# Side-chain replacements in a minibinder against a YbaB/EbfC family protein

Target, a YbaB/EbfC DNA-binding family protein from Pseudonocardiaceae: MASGYNRHMAEPRWDGLLSGDPGQAERGIDDWVEGMRNRADRLKALRDQMEQIRVTETSVNGAVVVTVDSTGSPVDVRFTDRAASVRPDDLGRLFMSTLNAARARIAGEVRAATESQVGDDLPDTRRMVVDAYRDRFGDTPPPAPRARRHVDDDFGDDSYLR

Starting minibinder, 90 residues: SDEDDFEFSLKRKVPAKELEKLFDKILKAAKKKNKDNPKVEKKIKKILRNGFREALGILVNDDDFKKVRKILKKTYRILRDILDENKKED

This is the structural model for those sequences.
């Protein structure tokens, strides 16, 4: 076949799409695909690292210790001996404030993991991931067209969870 | 709110953006060689759209980079043949 035939003629074939050599455009595609595979592997590693994130917060009086995972779900709650001097109503409020404080730290942990796994060579990906977790745990999803008015007040990240 | 933004970014936005960059470079190179032939330009855009959609689908759903490589090389070869055929008509 003429297109696949190589008679060792030295004249370069026209290749105006990606490179000037007959095989170079296809080598460029091979390199691009390998780059995409490398990026996919790094994002899988980021996801695996995020699944291992645990944020532990202790209440100001030391009575309550809450651990959350990257979804914001509590995976452990511990009451210390100091809880014995806390009224039941106050203990519930203390748990919720401690949980919210732990959840507020999730975006920071995600940012650190993203920089570790993705670095500076995928800045759009890093921004997208960091922004998504900031919006989830630093912002309340809006119920109305002025959507993010809880967010734009800046008076407290945990306002969404109280 | 979009509570799946992380998975959406990993599964679709990132591969789509990188494919767009690649296909923009290919389109620009093809237009340079095409010399404003609108019939050939229409063929070029159709080939690129089909290759882009197919490659993106595999990147998002299958992680089959061997198949993606095949699709991209097929797209390039068809484009090259169209441009070589158009040059002969001149």
């Amino acid at each position: 076949m003429a297109s696949g035939y190589n008679r060792h003629m030295a004249e370069p074939r026209w290749d105006g799409l990606l490179s000037g050599d007959p095989g170079q455009a296809e080598r460029g595609i091979d390199d691009w695909v390998e780059g995409m595979r490398n990026r996919a592997d790094r994002l899988k590693a980021l996801r695996d690292q995020m699944e291992q994130i645990r944020v532990t917060e202790t209440s100001v009086n030391g009575a309550v210790v809450v651990t959350v995972d990257s979804t914001g779900s509590p995976v452990d709650v511990r009451f210390t001996d100091r809880a014995a001097s806390v009224r039941p109503d106050d203990l519930g409020r203390l748990f919720m404030s401690t949980l919210n404080a732990a959840r507020a730290r999730i975006a920071g942990e995600v940012r650190a993991a993203t920089e570790s796994q993705v670095g500076d060579d995928l800045p759009d990906t890093r921004r997208m991931v960091v922004d998504a977790y900031r919006d989830r745990f630093g912002d309340t999803p809006p119920p109305a067209p002025r959507a993010r008015r809880h967010v734009d007040d800046d008076f407290g990240d945990d306002s969404y969870l109280r | 709110s979009d509570e799946d933004d992380f998975e959406f970014s990993l599964k679709r936005k990132v591969p789509a953006k990188e494919l767009e960059k690649l296909f923009d470079k290919i389109l620009k190179a093809a237009k340079k060689k095409n010399k404003d032939n609108p019939k050939v330009e229409k063929k070029i855009k159709k080939i690129l759209r089909n290759g882009f959609r197919e490659a993106l689908g595999i990147l998002v759903n299958d992680d089959d980079f061997k198949k993606v490589r095949k699709i991209l090389k097929k797209t390039y070869r068809i484009l090259r043949d169209i441009l070589d055929e158009n040059k002969k008509e001149d």

The site is largely helical. Binder helix 1 runs past target Trp32, Leu43, Arg47, Met50 and Met128, while helix 3 lies along the target stretch from Ala25 to Ala40, meeting both hydrophobic and charged residues.

All structures and reported effects on binding come from computation, not experiment. Each mutant is built on and compared with the reference, the best design up to that point. Target residues are labelled as such; all others belong to the binder.

## Isoleucine 26 to arginine, arginine 77 to asparagine

With Arg26 and Asn77 in place, predicted binding falls sharply. Ile26, in helix 1, only grazes target Leu17 and Leu18, whereas arginine lies against target Trp14 and Leu18. In helix 3, Asn77 gives up the salt bridge to target Glu26. The binder shifts, and Tyr76 loses target Glu26 and Ile29. Either a charge among hydrophobic residues or the missing salt bridge could be responsible.

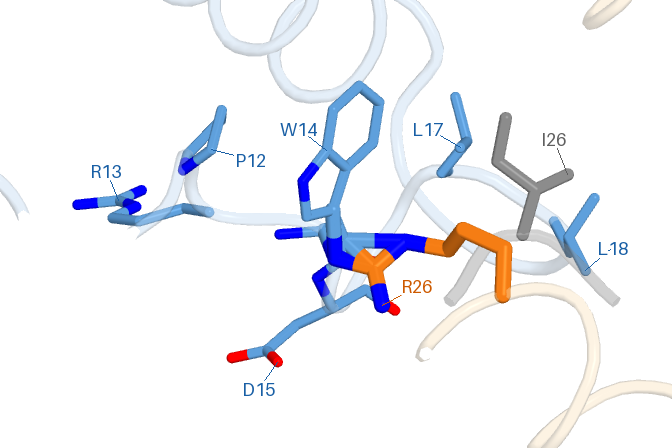
Isoleucine 26 (gray) to arginine (orange), with target residues in blue, including Trp14, Leu17 and Leu18. These views use one predicted model apiece and draw its polar contacts as dashes; the text counts only contacts that most of the models share.

## Phenylalanine 65 to tyrosine, leucine 83 to isoleucine

The modelled effect of Tyr65 and Ile83, both in helix 3, is negligible. Tyrosine keeps the ring against target Val33, Met36 and Arg37, though not Ala40. Ile83 reaches target Leu18, where leucine had no stable partner. These conservative replacements appear to be tolerated together, but neither is retained.

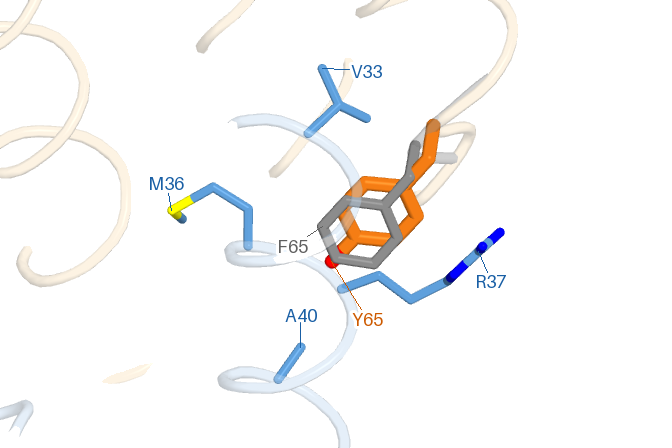
Phenylalanine 65 to tyrosine, beside target Val33, Met36, Arg37 and Ala40.

## Aspartate 4 to serine

The Ser4 mutant is computed to be neutral. Asp4, at the start of helix 1, only brushes target Arg136, and serine makes no lasting contact. In this pose the carboxylate seems to contribute little.

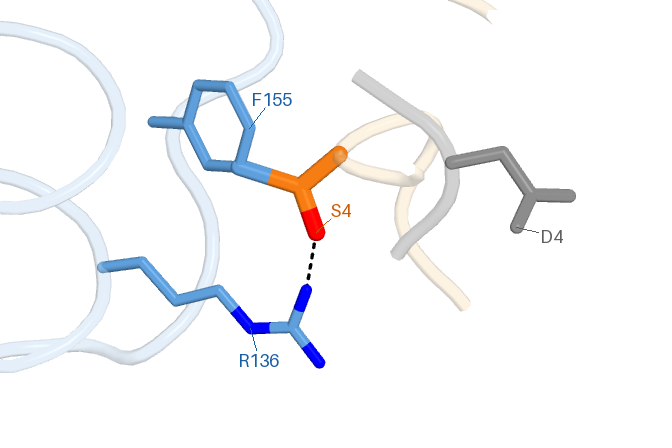
Aspartate 4 to serine, with target Arg136 and Phe155.

## Glutamate 3 to leucine, lysine 25 to histidine

In the presence of Leu3 and His25, predicted binding is greatly enhanced. Glu3 hardly reaches target Arg136, but leucine settles against target Arg47, Met50, Glu51 and Thr71. His25 lightly touches target Trp14 and Asp15, where lysine had no regular contact.

The binder repositions: Asp2 meets target Phe137, Phe6 gains target Ala132 in place of Val129, and Asp4 takes over the salt bridge to target Arg47 from Glu7. A hydrophobic anchor at the tip of helix 1 is a plausible explanation, although the two replacements are not tested separately. This mutant becomes the reference.

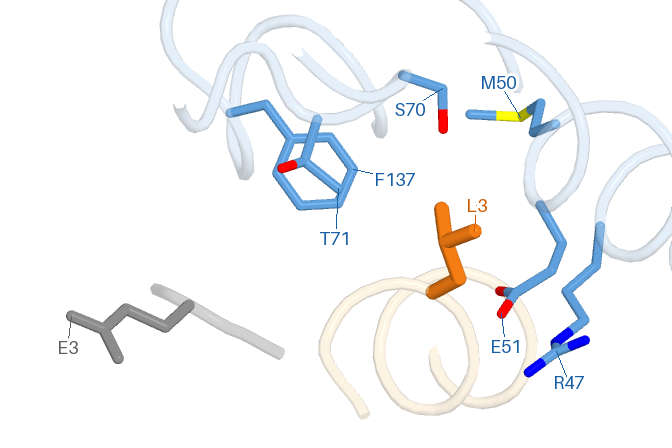
Glutamate 3 to leucine near target Arg47, Met50, Glu51 and Thr71, with the earlier binder superposed on the new pose.

## Phenylalanine 6 to leucine, leucine 83 to valine

The predicted outcome of Leu6 with Val83 is a loss of affinity. Phe6 spans target Met50, Ala132, Tyr133 and Phe137. Leucine keeps the middle two but exchanges the others for target Met128 and Val129, and the shorter Val83 nearly lets go of target Leu18. As the pose moves, Leu3 leaves target Arg47 and Met50. The ring may help hold helix 1 in position.

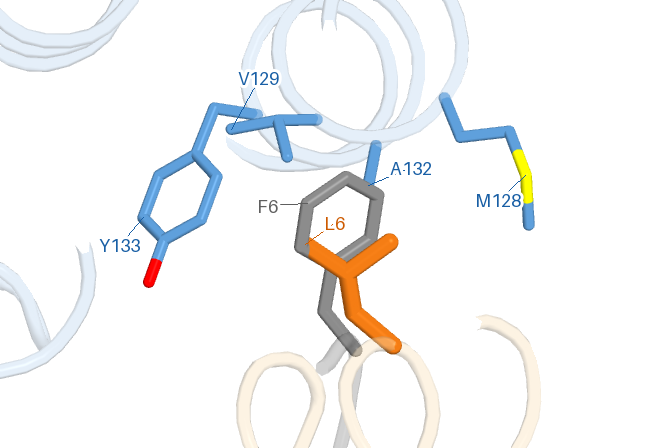
Phenylalanine 6 to leucine near target Met128, Val129, Ala132 and Tyr133, with the earlier binder overlaid on the new pose.

## Lysine 17 to tyrosine, glutamate 18 to phenylalanine

The mutant carrying Tyr17 and Phe18 is classed as neutral for predicted affinity. Tyr17 keeps lysine's contact with target Met128 and adds a hydrogen bond to target Asp124. Phe18 retains target Trp32 and Met36 and extends to target Glu11, Arg39 and Asp124. Losses elsewhere, including Ile26 against target Trp14, may offset these additions midway along helix 1. The reference stands.

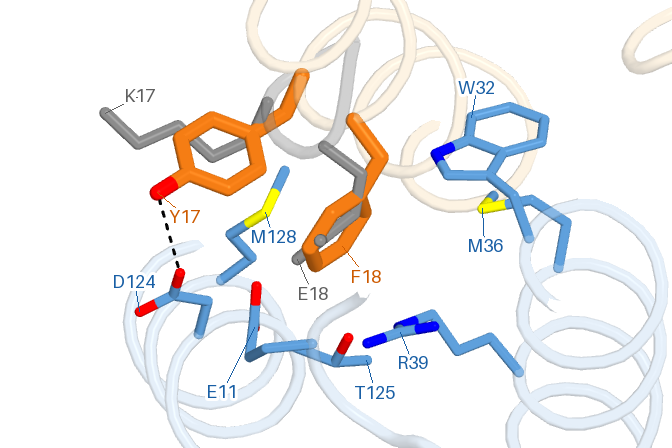
Lysine 17 to tyrosine and glutamate 18 to phenylalanine, near target Trp32, Met36, Asp124 and Met128.

## Glutamate 7 to arginine, lysine 73 to tyrosine

With Arg7 and Tyr73, computed binding drops steeply. Glu7 lies against target Lys44 and Arg47, whereas arginine only skims target Met50 and Tyr133, perhaps repelled by those basic residues. Tyr73 preserves packing on target Glu26 and Ile29 but cannot form lysine's salt bridge to target Asp30. The binder moves, and both replacements plausibly worsen the charge match.

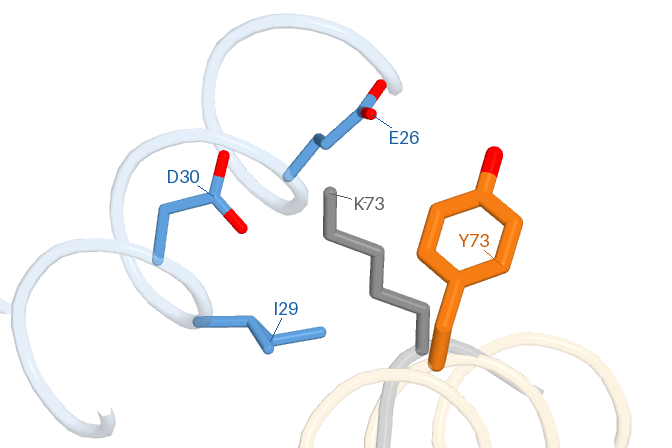
Lysine 73 to tyrosine, beside target Glu26, Ile29 and Asp30.

## Alanine 29 to leucine

Leu29 reduces modelled engagement of the target. Alanine, late in helix 1, scarcely meets target Leu18, and leucine makes fuller contact. However, the pose changes, Asp2 and Phe6 lose target Phe137, and Leu3 loses target Thr71. Extra bulk here seems to unseat the opposite end of the helix.

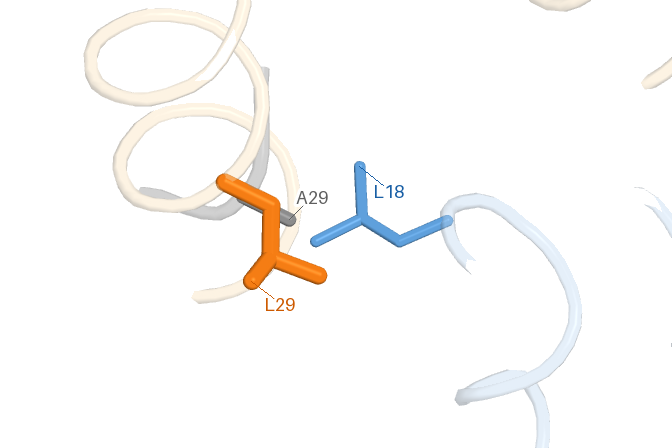
Alanine 29 to leucine beside target Leu18, with the earlier binder superposed on the new pose.

## Lysine 13 to alanine, leucine 19 to alanine

The Ala13 and Ala19 mutant is computed to bind far more weakly. Ala13 sits closer to target Met128 than lysine does, but Ala19 retains only a trace of leucine's packing on target Trp32. Asp2 and Phe6 also lose target Phe137. Uncovering the tryptophan is a likely cost, although the pair does not isolate it.

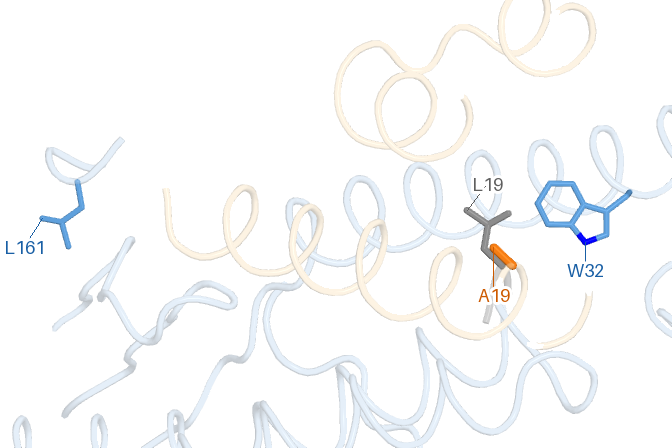
Leucine 19 to alanine, with target Trp32 and Leu161.

## Serine 9 to alanine, phenylalanine 65 to alanine

In the presence of Ala9 and Ala65, predicted binding is greatly diminished. Position 9 goes from no stable contact to a faint one with target Met128. Ala65 keeps target Arg37 but abandons Val33 and Met36, and the binder shifts. Given the earlier tolerance of tyrosine, this patch probably needs a large side chain.

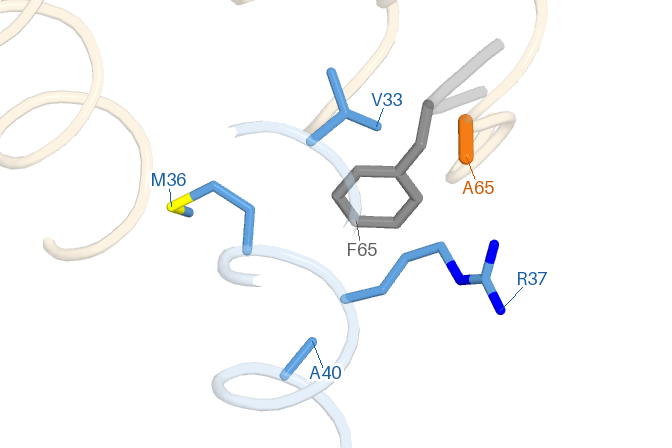
Phenylalanine 65 to alanine, beside target Val33, Met36, Arg37 and Ala40.

## Aspartate 4 to asparagine, glutamate 20 to glutamine

The predicted outcome of Asn4 with Gln20 is a large loss of affinity. Asn4 forfeits the salt bridge to target Arg47, which passes to Glu7, and Leu3 loses target Met50 and Thr71. Gln20 drops glutamate's marginal contacts with target Phe155 and Leu161. Asp4 may matter now because it has a partner that it lacked when serine was tolerated.

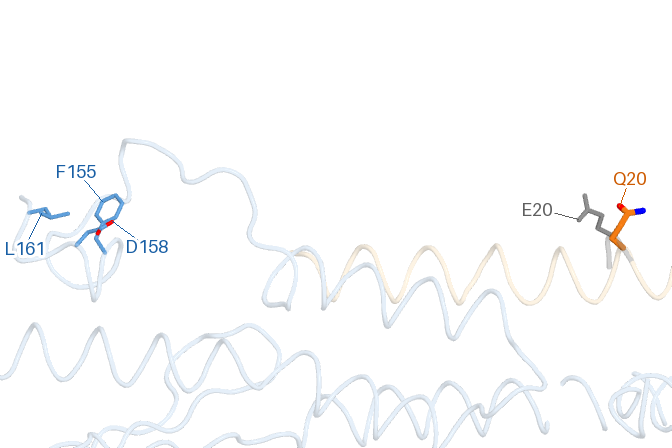
Glutamate 20 to glutamine, with target Phe155, Asp158 and Leu161.

## Isoleucine 26 to asparagine

The Asn26 mutant is predicted to be strongly affinity-reducing. In the reference, Ile26 rests on target Trp14 and Leu17. Asparagine stays on target Leu17 and hydrogen-bonds to its backbone, but loses the tryptophan, and the pose shifts. This single replacement suggests that position 26 needs hydrophobic character, consistent with the earlier arginine mutant.

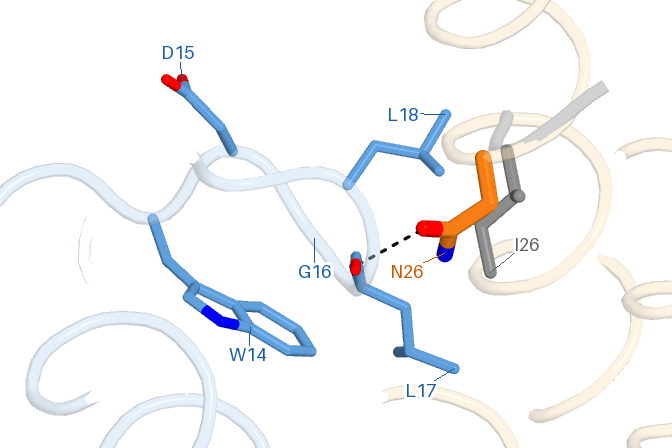
Isoleucine 26 to asparagine, near target Trp14, Leu17 and Leu18.

## Tyrosine 76 to valine

With Val76 in helix 3, predicted binding stays about level. Tyrosine covers target Leu17, Pro22, Ala25, Glu26 and Ile29, while valine keeps only Leu17 and Ile29. Those hydrophobic contacts may be the ones that matter, or new contacts, such as Lys33 with target Ser19, may compensate. The reference keeps tyrosine.

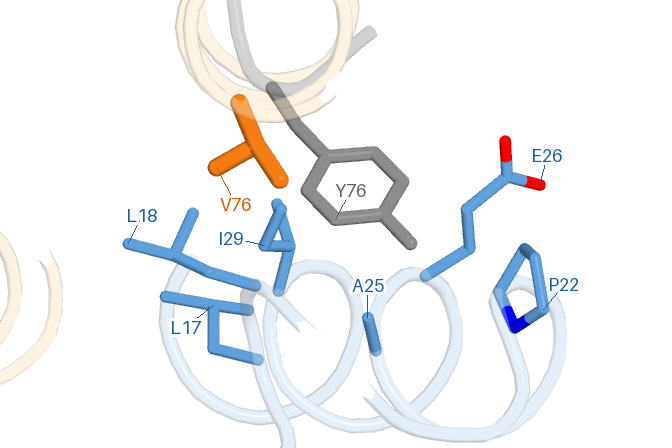
Tyrosine 76 to valine, near target Leu17, Pro22, Ala25, Glu26 and Ile29.

## Aspartate 4 to glutamate, leucine 72 to isoleucine

Together, Glu4 and Ile72 reduce modelled binding. Despite its charge, Glu4 does not keep the salt bridge to target Arg47. Leu72, in helix 3, touches target Trp14, Ile29 and Trp32, but the β-branched isoleucine misses both tryptophans. The binder moves, suggesting that length or shape matters at one or both positions.

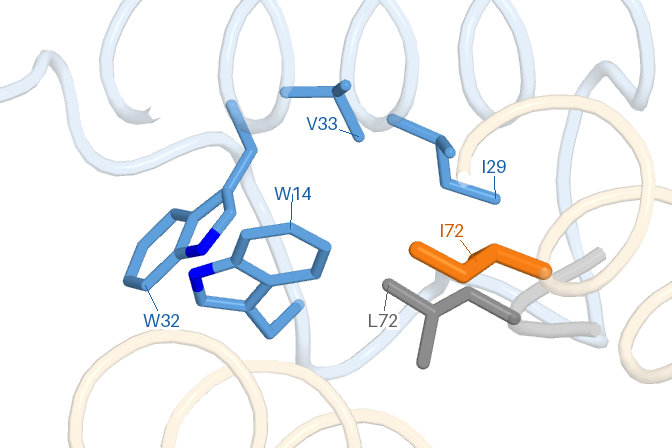
Leucine 72 to isoleucine, near target Trp14, Ile29 and Trp32.

## Lysine 11 to leucine, arginine 69 to lysine

The computed effect of Leu11 with Lys69 is a large loss. Leu11 turns a slight contact with target Leu43 into packing on target Leu43 and Arg47. Lys69 lies against target Asp30 and Val33 but lacks arginine's salt bridge to the aspartate. In the altered pose, Leu3 leaves target Met50 and Glu7 approaches the like-charged target Glu51. Either replacement could drive this rearrangement.

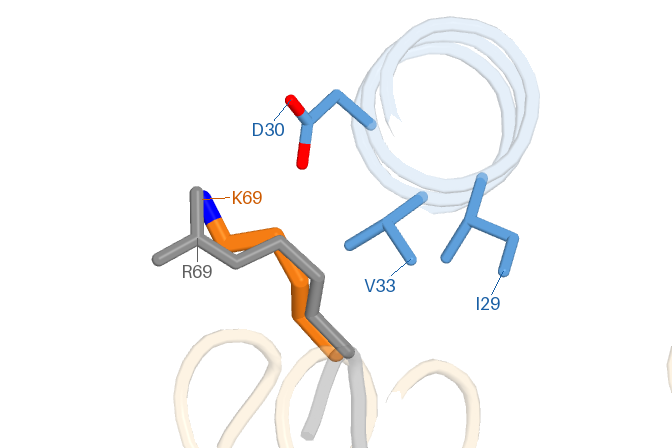
Arginine 69 to lysine, beside target Ile29, Asp30 and Val33.

## Leucine 79 to tryptophan

In the presence of Trp79, predicted binding is diminished. Leu79, in helix 3, contacts target Leu18, whereas tryptophan meets target Leu17 instead. The binder shifts, and Asp2 and Phe6 again lose target Phe137. As with Leu29, added bulk near target Leu18 appears to disturb distant contacts.

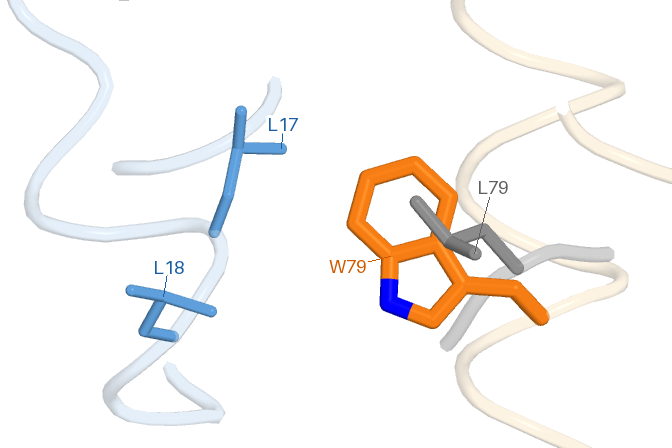
Leucine 79 to tryptophan, beside target Leu17 and Leu18.

## Glutamate 7 to phenylalanine

The predicted outcome of Phe7 is a gain of affinity. Where glutamate lies against target Lys44 and Arg47, the ring packs on target Leu46, Arg47 and Met50. Phe6 gives up target Met50 and gains target Arg136, which also forms a salt bridge with Asp2, while Leu3 releases target Arg47. The ring probably buries hydrophobic surface that neither glutamate nor arginine covers well. This mutant becomes the reference.

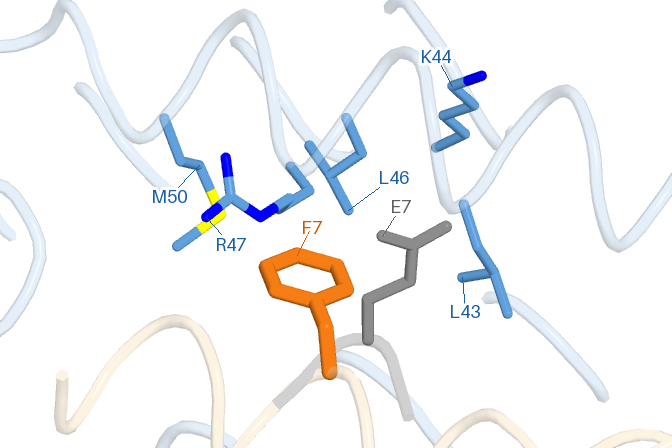
Glutamate 7 to phenylalanine, near target Lys44, Leu46, Arg47 and Met50.

## The resulting design

The best design combines glutamate 3 to leucine, glutamate 7 to phenylalanine and lysine 25 to histidine. It is predicted to bind far better than the starting design, with a confidently modelled interface.

Final sequence: SDLDDFFFSLKRKVPAKELEKLFDHILKAAKKKNKDNPKVEKKIKKILRNGFREALGILVNDDDFKKVRKILKKTYRILRDILDENKKED

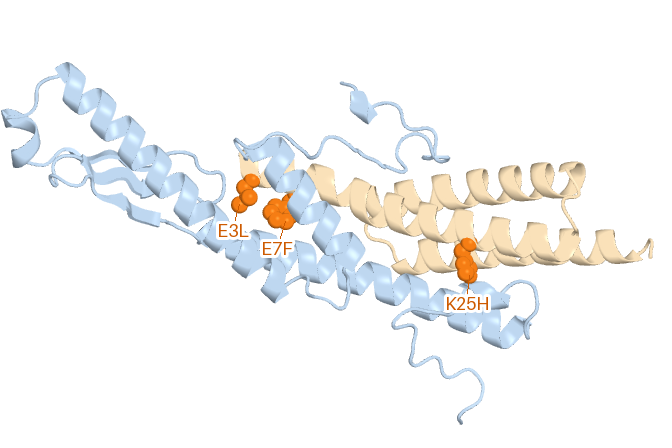
The whole final complex, with the target pale blue, the binder pale orange and the replaced side chains as orange spheres.

## What the target favors

The predictions favor a hydrophobic start to helix 1: Leu3 and Phe7 around target Met50, and Phe6 against target Tyr133 and Phe137. Acidic residues border this cluster, with Asp4 pairing with target Arg47, and Asp2 and Asp5 with target Arg136. Every mutant predicted to weaken binding after this end becomes anchored loses the contact between Asp2 and target Phe137.

Further along, the models favor Leu19 and Leu72 on target Trp32, hydrophobic Ile26 and nearby His25 on target Trp14, and an aromatic residue at position 65 over target Val33 and Met36. Arg69, Lys73 and Arg77 complement target Asp30 and Glu26. Several of these preferences rest on paired replacements and remain inferences. Positions 17, 18 and 76 appear more tolerant.

The predictions argue against polar residues at position 26, extra bulk at 29 or 79, alanine at 19 or 65, and arginine at 7. They also disfavor replacements that break the salt bridges to target Arg47 or Asp30, even when the charge is conserved.